# Tuning a nanobody against a DUF4256 protein from Facklamia hominis

The landmark of this site is a phenylalanine that sits in a loop just after an arginine and two lysines, an aromatic ring beside a run of positive charge. It belongs to a DUF4256 domain-containing protein from Facklamia hominis, and the binder is a nanobody. Every structure and outcome here is computed rather than measured.

Target sequence: MKVLAGETWPFAGLILLDCYQKAPKERESLCYDQTARLGRKKFPPVSSVLEELAHLGSDLLTPDQYLAIQALLPLDEKGSSWLLTPPAIRELGGALFGDYRYQTSFIYHNGTESYYKERGFRTYLLLTDWPKP

Starting nanobody: QVQLQESGGGLVQAGGSLRLSCAASGNTSGINIMGWYRQAPGKEREFVAGIFDSGSAFYADSVKGRFTISRDNAKNTVYLQMNSLKPEDTAVYYCAVDDDPDSGSRSEPDYWGQGTQVTVSS

Backbone model:
Amino acid sequence: MKVLAGETWPFAGLILLDCYQKAPKERESLCYDQTARLGRKKFPPVSSVLEELAHLGSDLLTPDQYLAIQALLPLDEKGSSWLLTPPAIRELGGALFGDYRYQTSFIYHNGTESYYKERGFRTYLLLTDWPKP
Amino acid sequence: QVQLQESGGGLVQAGGSLRLSCAASGNTSGINIMGWYRQAPGKEREFVAGIFDSGSAFYADSVKGRFTISRDNAKNTVYLQMNSLKPEDTAVYYCAVDDDPDSGSRSEPDYWGQGTQVTVSS
């Protein structure tokens, strides 16, 4: 985990971000959400990204947030990360993920039921100013 | 590109045990998940158990606690230890693998074995 901030920044303040090089195995090989998981017949995964987020109490990066972080710190040079997917795309059965190849950030799509052994997810917590006594 | 050969099926009394094996050959370098499905007469083929190349295992609810899947990566072989067998476990058991690097484009595993019969008598 790392504390990050940027000058033009799609977060409300400082963040604490998952900066792993290799995702923990608990975060890999998961499809996007519970509905996709329960509808899957082909080797159904034991959990999904959104179900794990509910347990962690943290947030998934949007595509814009992911790209902003990639300008500061390249993530997913060998793997990829699921991203918070806009409702319009999710309602049509799709989900977004990103990676970093050729010194360039990419945003991709696949079905919500898809998973890959080197695709995990990254979480962040917003570190806001706290009231002083 | 991947050939699968099951073995270990047979006839067993309720409460008994069997151990299934499935050896993979051919182009095995891309295999992500190995596992087992079963098909009882007049029913659709159903998922039983799977194991990732990392060694993490997962099970259908109907077999949790009774069946254990394991994998020998050196032999490209997956095993299914079936304990506390019930007559409703009677089926043809199929070995299956998934070597799709992005497993969202298909509803079924990429490769199947020919199946091995398991019969559980009351």

Numbering is sequential along each chain, without any antibody scheme. At the start, the nanobody's Ile33, Tyr37, Phe47, Phe58, Asp98 and Pro109 gather around that phenylalanine, target Phe43. Nanobody Asp53, Asp98 and Asp102 form salt bridges with target Lys117, Lys42 and Arg119, respectively. Each mutant is built on and compared with the template, meaning the best design so far.

## 1. Asp98Val and Arg106Tyr

Both substitutions are in CDR3. Asp98 lies against target Lys42 and Phe43 and pairs with the lysine's charge, while Arg106 only grazes Lys42. The pair leaves the nanobody a weaker predicted binder, so the template stays. No reliable pose emerges. Valine cannot form the salt bridge, a plausible cause, though the tyrosine may contribute.

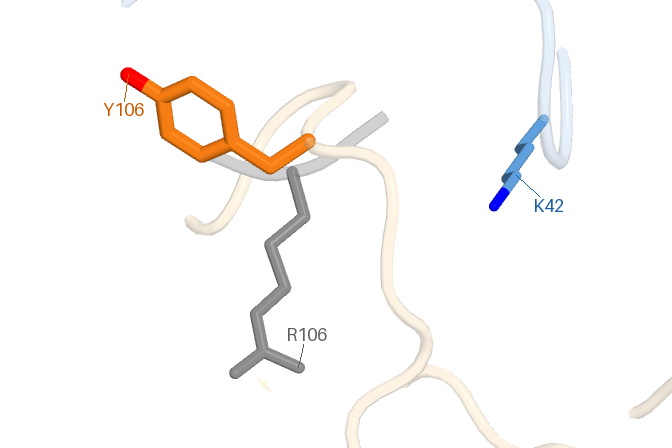
Arg106Tyr near target Lys42, with the old side chain gray, the new one orange and the target blue, as in all close-ups. Here and below, any dashes link polar atoms that lie close in one sampled model; the description keeps to bonds found in a majority of the models.

## 2. Ser54Asp and Ser107Asn

Ser54 in CDR2 has no consistent partner, and Ser107 in CDR3 brushes target Lys41 and Lys42. Honestly, this mutant looks like an improvement in the prediction, and it becomes the template. Asp54 forms a salt bridge with target Lys25, while Asn107 just skims Lys42. The added charge pair is the likelier explanation, but neither substitution is tested alone.

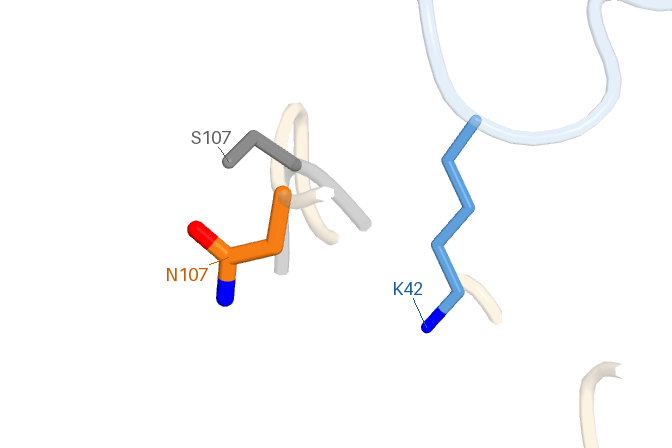
Ser107Asn beside target Lys42.

## 3. Ser103Arg

In the starting model, CDR3's Ser103 hydrogen-bonds to target Arg40 and Tyr115, but in the current template it only brushes Lys42. Ser103Arg is expected to lower affinity for the target and is dropped. The arginine finds no lasting partner, and nanobody Pro109 loses its packing against Lys42. Another positive charge is probably unwelcome beside this basic loop.

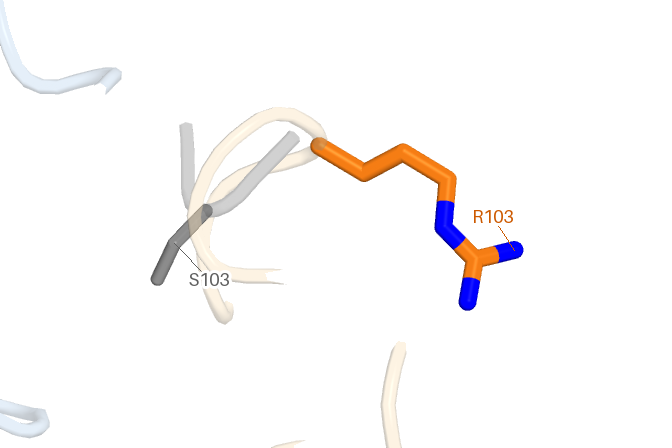
Ser103Arg, with the old binder overlaid on the new pose and no target residue close enough to draw.

## 4. Arg106Gln and Pro109Tyr

Within CDR3, Arg106 now makes no regular contact, whereas Pro109 rests on target Lys42 and Phe43. Predicted binding goes down sharply with this pair, and the template stands. The complex has no dependable pose. I suspect that tyrosine crowds a spot suited to proline's compact, rigid ring, although the glutamine cannot be excluded.

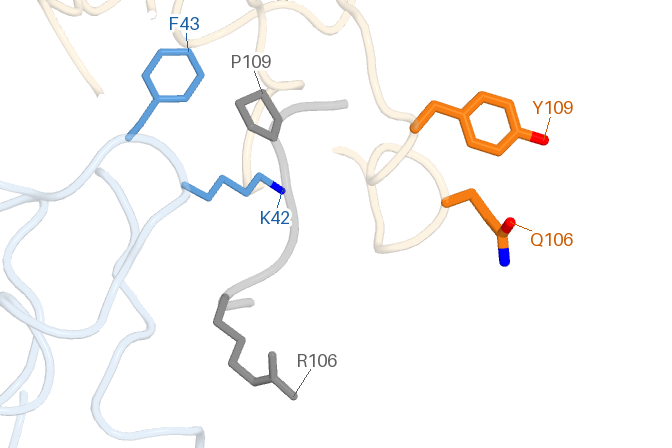
Pro109Tyr and Arg106Gln overlaid on the template's pose, with target Lys42 and Phe43.

## 5. Asp110Arg

Asp110 in CDR3 has no steady hold on the target. Carrying Asp110Arg, the modelled complex appears about as stable as the template, which is retained. Arg110 finds no partner either, which may be why the charge reversal is tolerated. Nanobody Ile33 slips off target Tyr115 and nanobody Phe58 off target Pro44, at no evident cost.

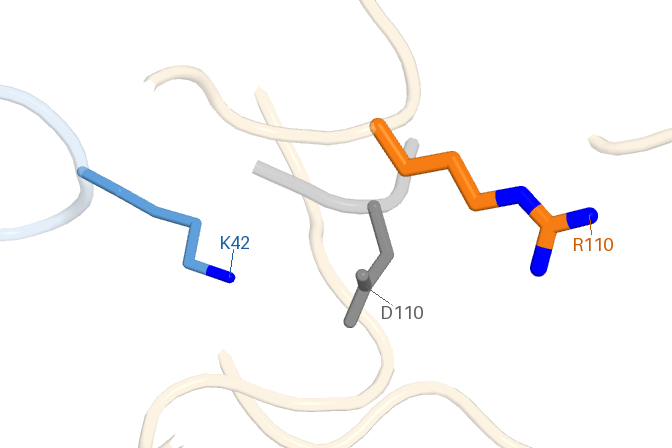
Asp110Arg with target Lys42.

## 6. Asp98Trp and Gly104Thr

Asp98 still has its salt bridge to target Lys42 and its packing on Phe43, and Gly104, also in CDR3, lightly touches target Arg40 and Glu113. These substitutions leave a much weaker predicted binder and are discarded. The model offers no trustworthy pose. Tryptophan removes the charge and adds bulk, while threonine restricts a flexible backbone, so either could be responsible.

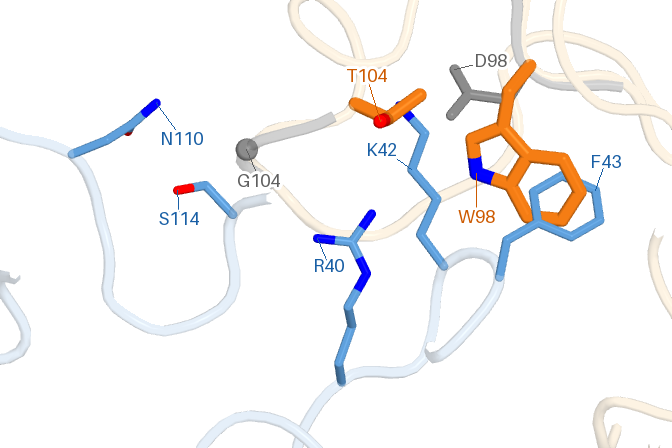
Asp98Trp and Gly104Thr overlaid on the template's pose, with target Arg40, Lys42, Phe43, Asn110 and Ser114.

## 7. Phe52Gln and Ser105Arg

Phe52 in CDR2 leans on target Ser29 and Tyr115, while Ser105 in CDR3 grazes target Arg40, Lys42 and Glu113. This mutant looks like a step forward in predicted binding and takes over as the template. Gln52 hydrogen-bonds to Ser29, and Arg105 has no stable contact. Nanobody Asn107 also settles against target Lys41 and bonds to its backbone. An amide may suit the serine hydroxyl better than a ring does, or CDR3 may simply sit better; the credit cannot be divided.

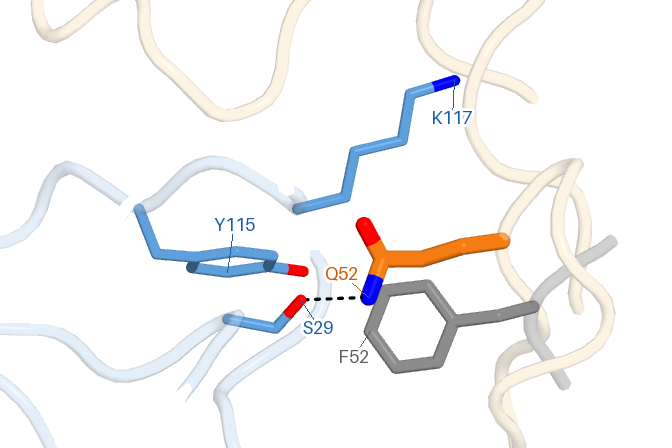
Phe52Gln among target Ser29, Tyr115 and Lys117.

## 8. Ile33Leu and Asp53Asn

Ile33 in CDR1 touches both Phe43 and Tyr115 of the target, and Asp53 in CDR2 makes a salt bridge with target Lys117. Together the substitutions are expected to lower affinity, so neither is kept. Leu33 reaches Phe43 but misses Tyr115, and Asn53 offers Lys117 only a neutral hydrogen bond. Both changes look conservative, yet each gives up something that could explain the decline.

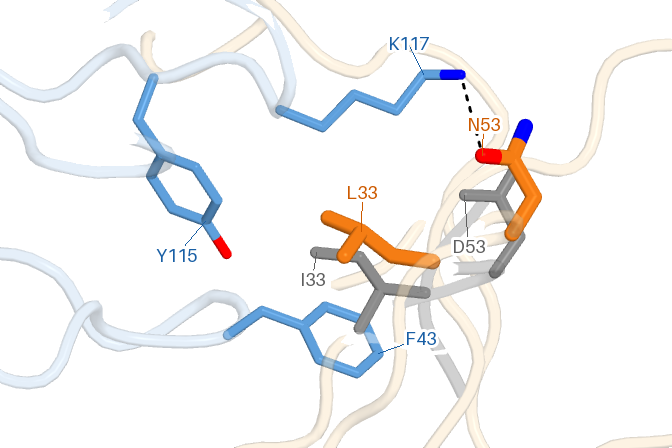
Ile33Leu and Asp53Asn with target Phe43, Tyr115 and Lys117.

## 9. Asp54Asn and Pro101Leu

In this template, CDR2's Asp54 is only loosely in touch with target Lys25 and Lys117. Pro101 in CDR3 packs against target Tyr115 and bonds through its backbone to target Arg40. Predicted binding drops steeply, and the template is unchanged. With no credible pose to inspect, both the lost charge near the lysines and the lost proline rigidity remain candidates.

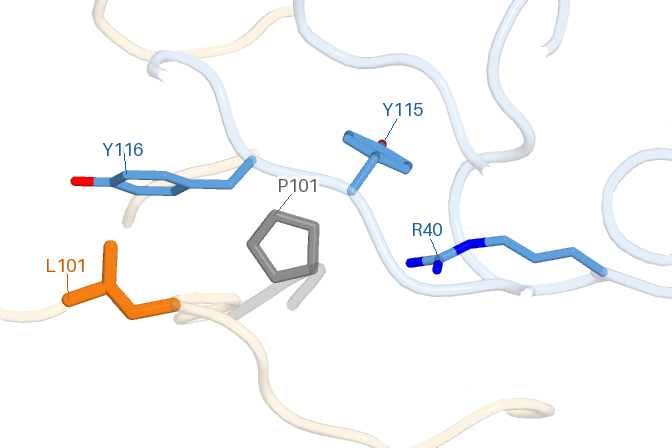
Pro101Leu overlaid on the template's pose, with target Arg40, Tyr115 and Tyr116.

## 10. Pro101Tyr and Asn107Gly

Pro101 contacts target Arg40 and Tyr115, while Asn107, further along CDR3, lies against target Lys41 and bonds to its backbone. With these substitutions, the modelled complex appears far less stable than the template, and they are set aside. No convincing pose is found. Glycine has no amide side chain to offer, and replacing the proline may loosen the loop further.

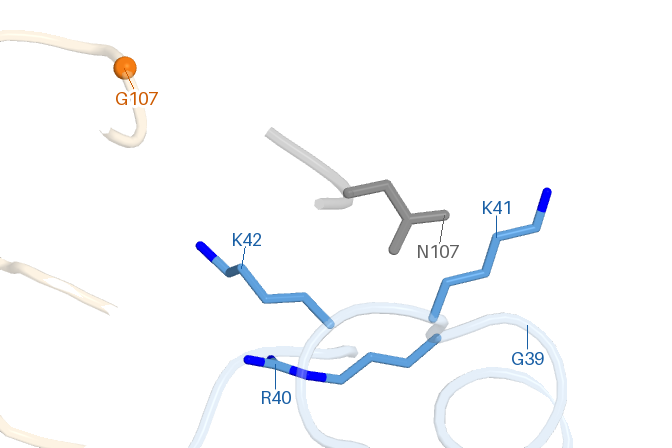
Asn107Gly overlaid on the template's pose, with target Gly39, Arg40, Lys41 and Lys42.

## 11. Gly35Phe

Gly35 in CDR1 makes only glancing contact with target Phe43. Gly35Phe leaves the nanobody a far weaker predicted binder, so the glycine stays. The mutant cannot be placed reliably on the target. Glycine's lack of a side chain probably makes room for Phe43, and a new ring would compete for that space.

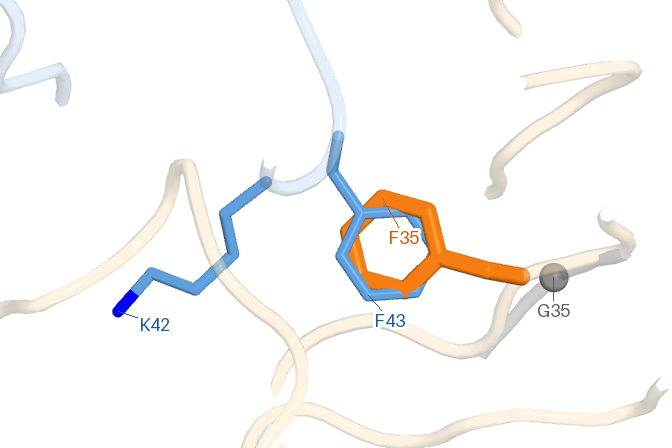
Gly35Phe overlaid on the template's pose, with target Lys42 and Phe43.

## 12. Ser103Asp

Ser103 in CDR3 still just brushes target Lys42. Honestly, the Ser103Asp mutant looks like a gain in predicted affinity, and it is the new template. The backbones of nanobody Asp103 and Asp100 now hydrogen-bond to Lys42, although nanobody Phe58 loses touch with target Pro44. Since arginine here fares worse, negative charge probably helps draw the loop toward the lysine, even without a salt bridge from Asp103.

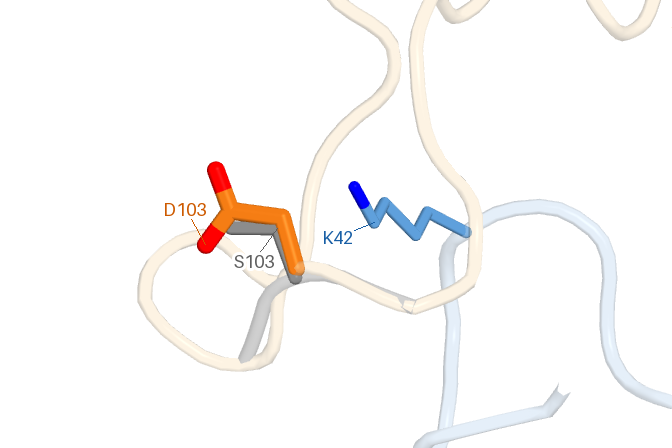
Ser103Asp beside target Lys42.

## 13. Ala96Phe and Asp103Glu

Ala96, at the base of CDR3, skims target Phe43, and Asp103 has its backbone bond to target Lys42. The pair is expected to lower affinity greatly and is not adopted. No well-defined pose results. Glutamate preserves the charge, so crowding of Phe43 by the new ring is my first guess, though the longer acid could also disturb the loop.

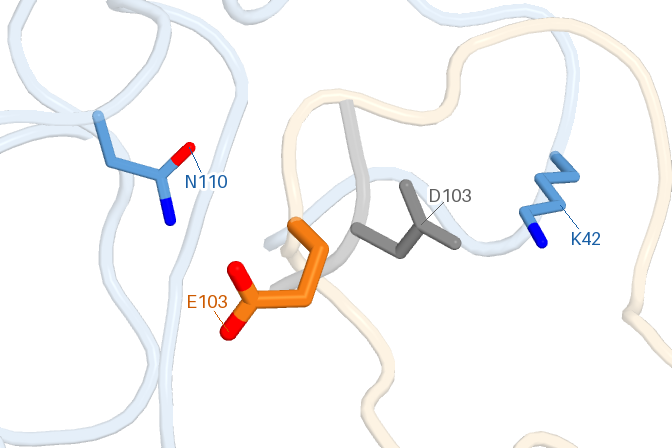
Asp103Glu with target Lys42 and Asn110.

## 14. Gly35Asp and Ser56Ala

Gly35 in CDR1 grazes target Phe43, and Ser56 in CDR2 grazes target Lys25. Computed binding falls heavily here, so the template remains. Asp35 makes a salt bridge with target Lys42, but the pose shifts, bringing Ala56 near Phe43. Nanobody Tyr37 loses its bonds to the backbone of target Lys41 and Phe43, and nanobody Ile33 leaves target Tyr115. As with phenylalanine, a side chain at position 35 may displace Phe43, and the new contacts apparently cannot compensate.

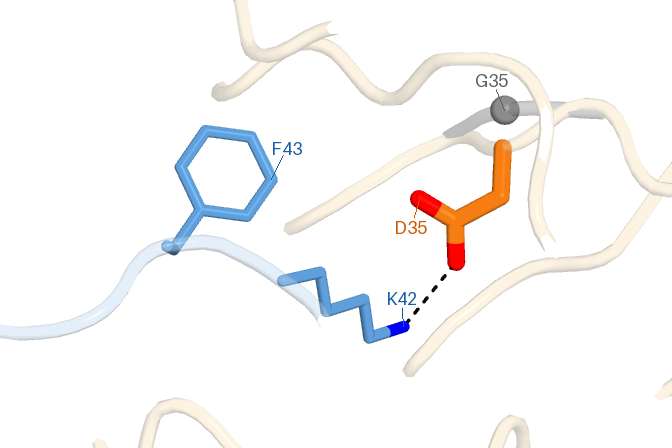
Gly35Asp with target Lys42 and Phe43, the old binder overlaid on the new pose.

## 15. Tyr59Arg and Asp98Asn

Tyr59 in CDR2 lightly touches target Val46, and Asp98 in CDR3 pairs with target Lys42 while packing on it and Phe43. The predicted complex appears much less stable than the template, and the mutant is dropped. Arg59 still skims Val46, and Asn98 keeps the packing without the salt bridge. Nanobody Arg106 gains a backbone bond to Lys42, but nanobody Asp100 loses its own, and nanobody Pro101 releases target Arg40 and Tyr115. The charge at position 98 may organize CDR3, though it is never changed alone.

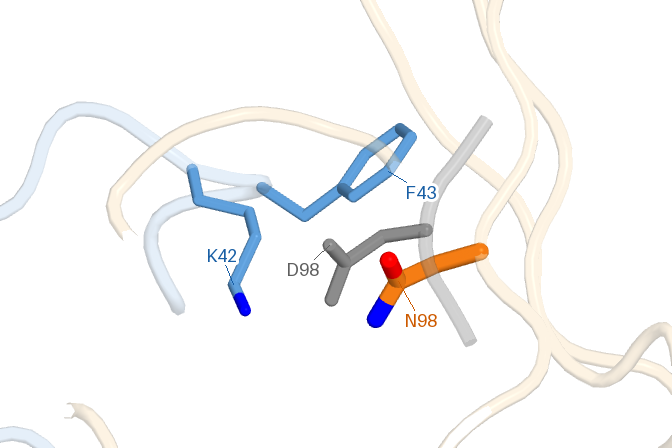
Asp98Asn against target Lys42 and Phe43.

## 16. Pro101Tyr and Asn107Gly with Asp103 present

This CDR3 pair returns on the newer template. Pro101 still engages target Arg40 and Tyr115, while Asn107 now bonds to the backbone of target Gly39, Lys41 and Lys42 and rests on Arg40 and Lys41. The substitutions again leave a far weaker predicted binder and are rejected. There is no reliable pose, suggesting that Asp103 cannot make up for what is removed.

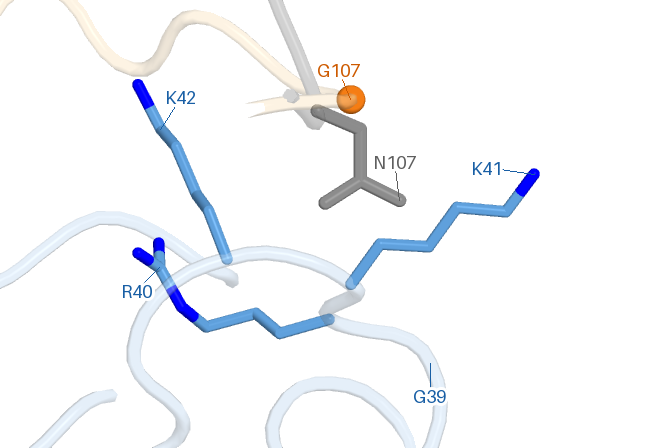
Asn107Gly beside target Gly39, Arg40, Lys41 and Lys42.

## 17. Asp100Ser and Arg106Thr

In CDR3, the backbone of Asp100 bonds to target Lys42, which Arg106 merely brushes. This mutant looks like a big step backward in the prediction, and the template holds. Thr106 hydrogen-bonds to Lys42, but Ser100 has no steady partner. Nanobody Asp102 gives up target Asn110 and gains target Arg40 and Ser114, while nanobody Pro101 loses Arg40 and target Tyr115. The loop seems to rearrange unfavorably, perhaps because Asp100 helps shape it.

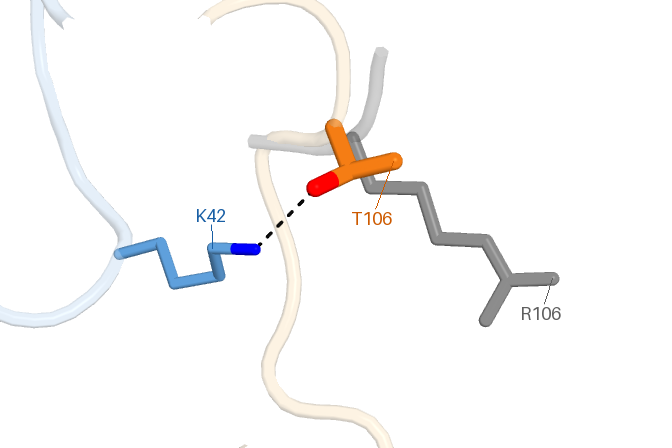
Arg106Thr beside target Lys42.

## What this target wants

The best design overall is mutant 12, carrying Phe52Gln, Ser54Asp, Ser103Asp, Ser105Arg and Ser107Asn. It is predicted to bind far better than the starting nanobody, although confidence in its interface is only moderate.

Final nanobody: QVQLQESGGGLVQAGGSLRLSCAASGNTSGINIMGWYRQAPGKEREFVAGIQDDGSAFYADSVKGRFTISRDNAKNTVYLQMNSLKPEDTAVYYCAVDDDPDDGRRNEPDYWGQGTQVTVSS

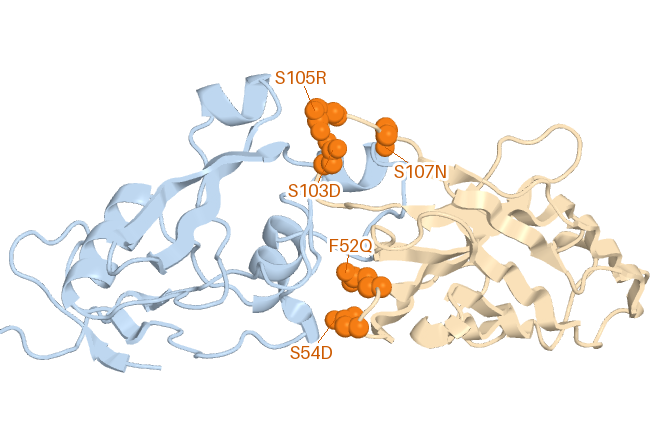
The final complex, with the target pale blue, the binder pale orange and the side chains that differ from the start as orange spheres.

The predictions favor a hydrophobic cradle for target Phe43, built from nanobody Ile33, Tyr37, Phe47, Phe58 and Pro109, with Gly35 and Ala96 kept small. Around it they favor acids facing the target's basic residues: Asp98 at Lys42, Asp53 at Lys117, Asp54 at Lys25 and Asp102 at Arg119. Nanobody Asp100 and Asp103 add backbone bonds to Lys42.

The favored design also uses hydrogen bonds from nanobody Tyr37 and Asn107 to the backbone of the target's basic loop, and from Gln52 to target Ser29, while Pro101 rests on target Tyr115. The models argue against crowding Phe43, putting arginine at position 103, neutralizing the contacting aspartates or replacing the CDR3 prolines, though much of that evidence comes from paired substitutions.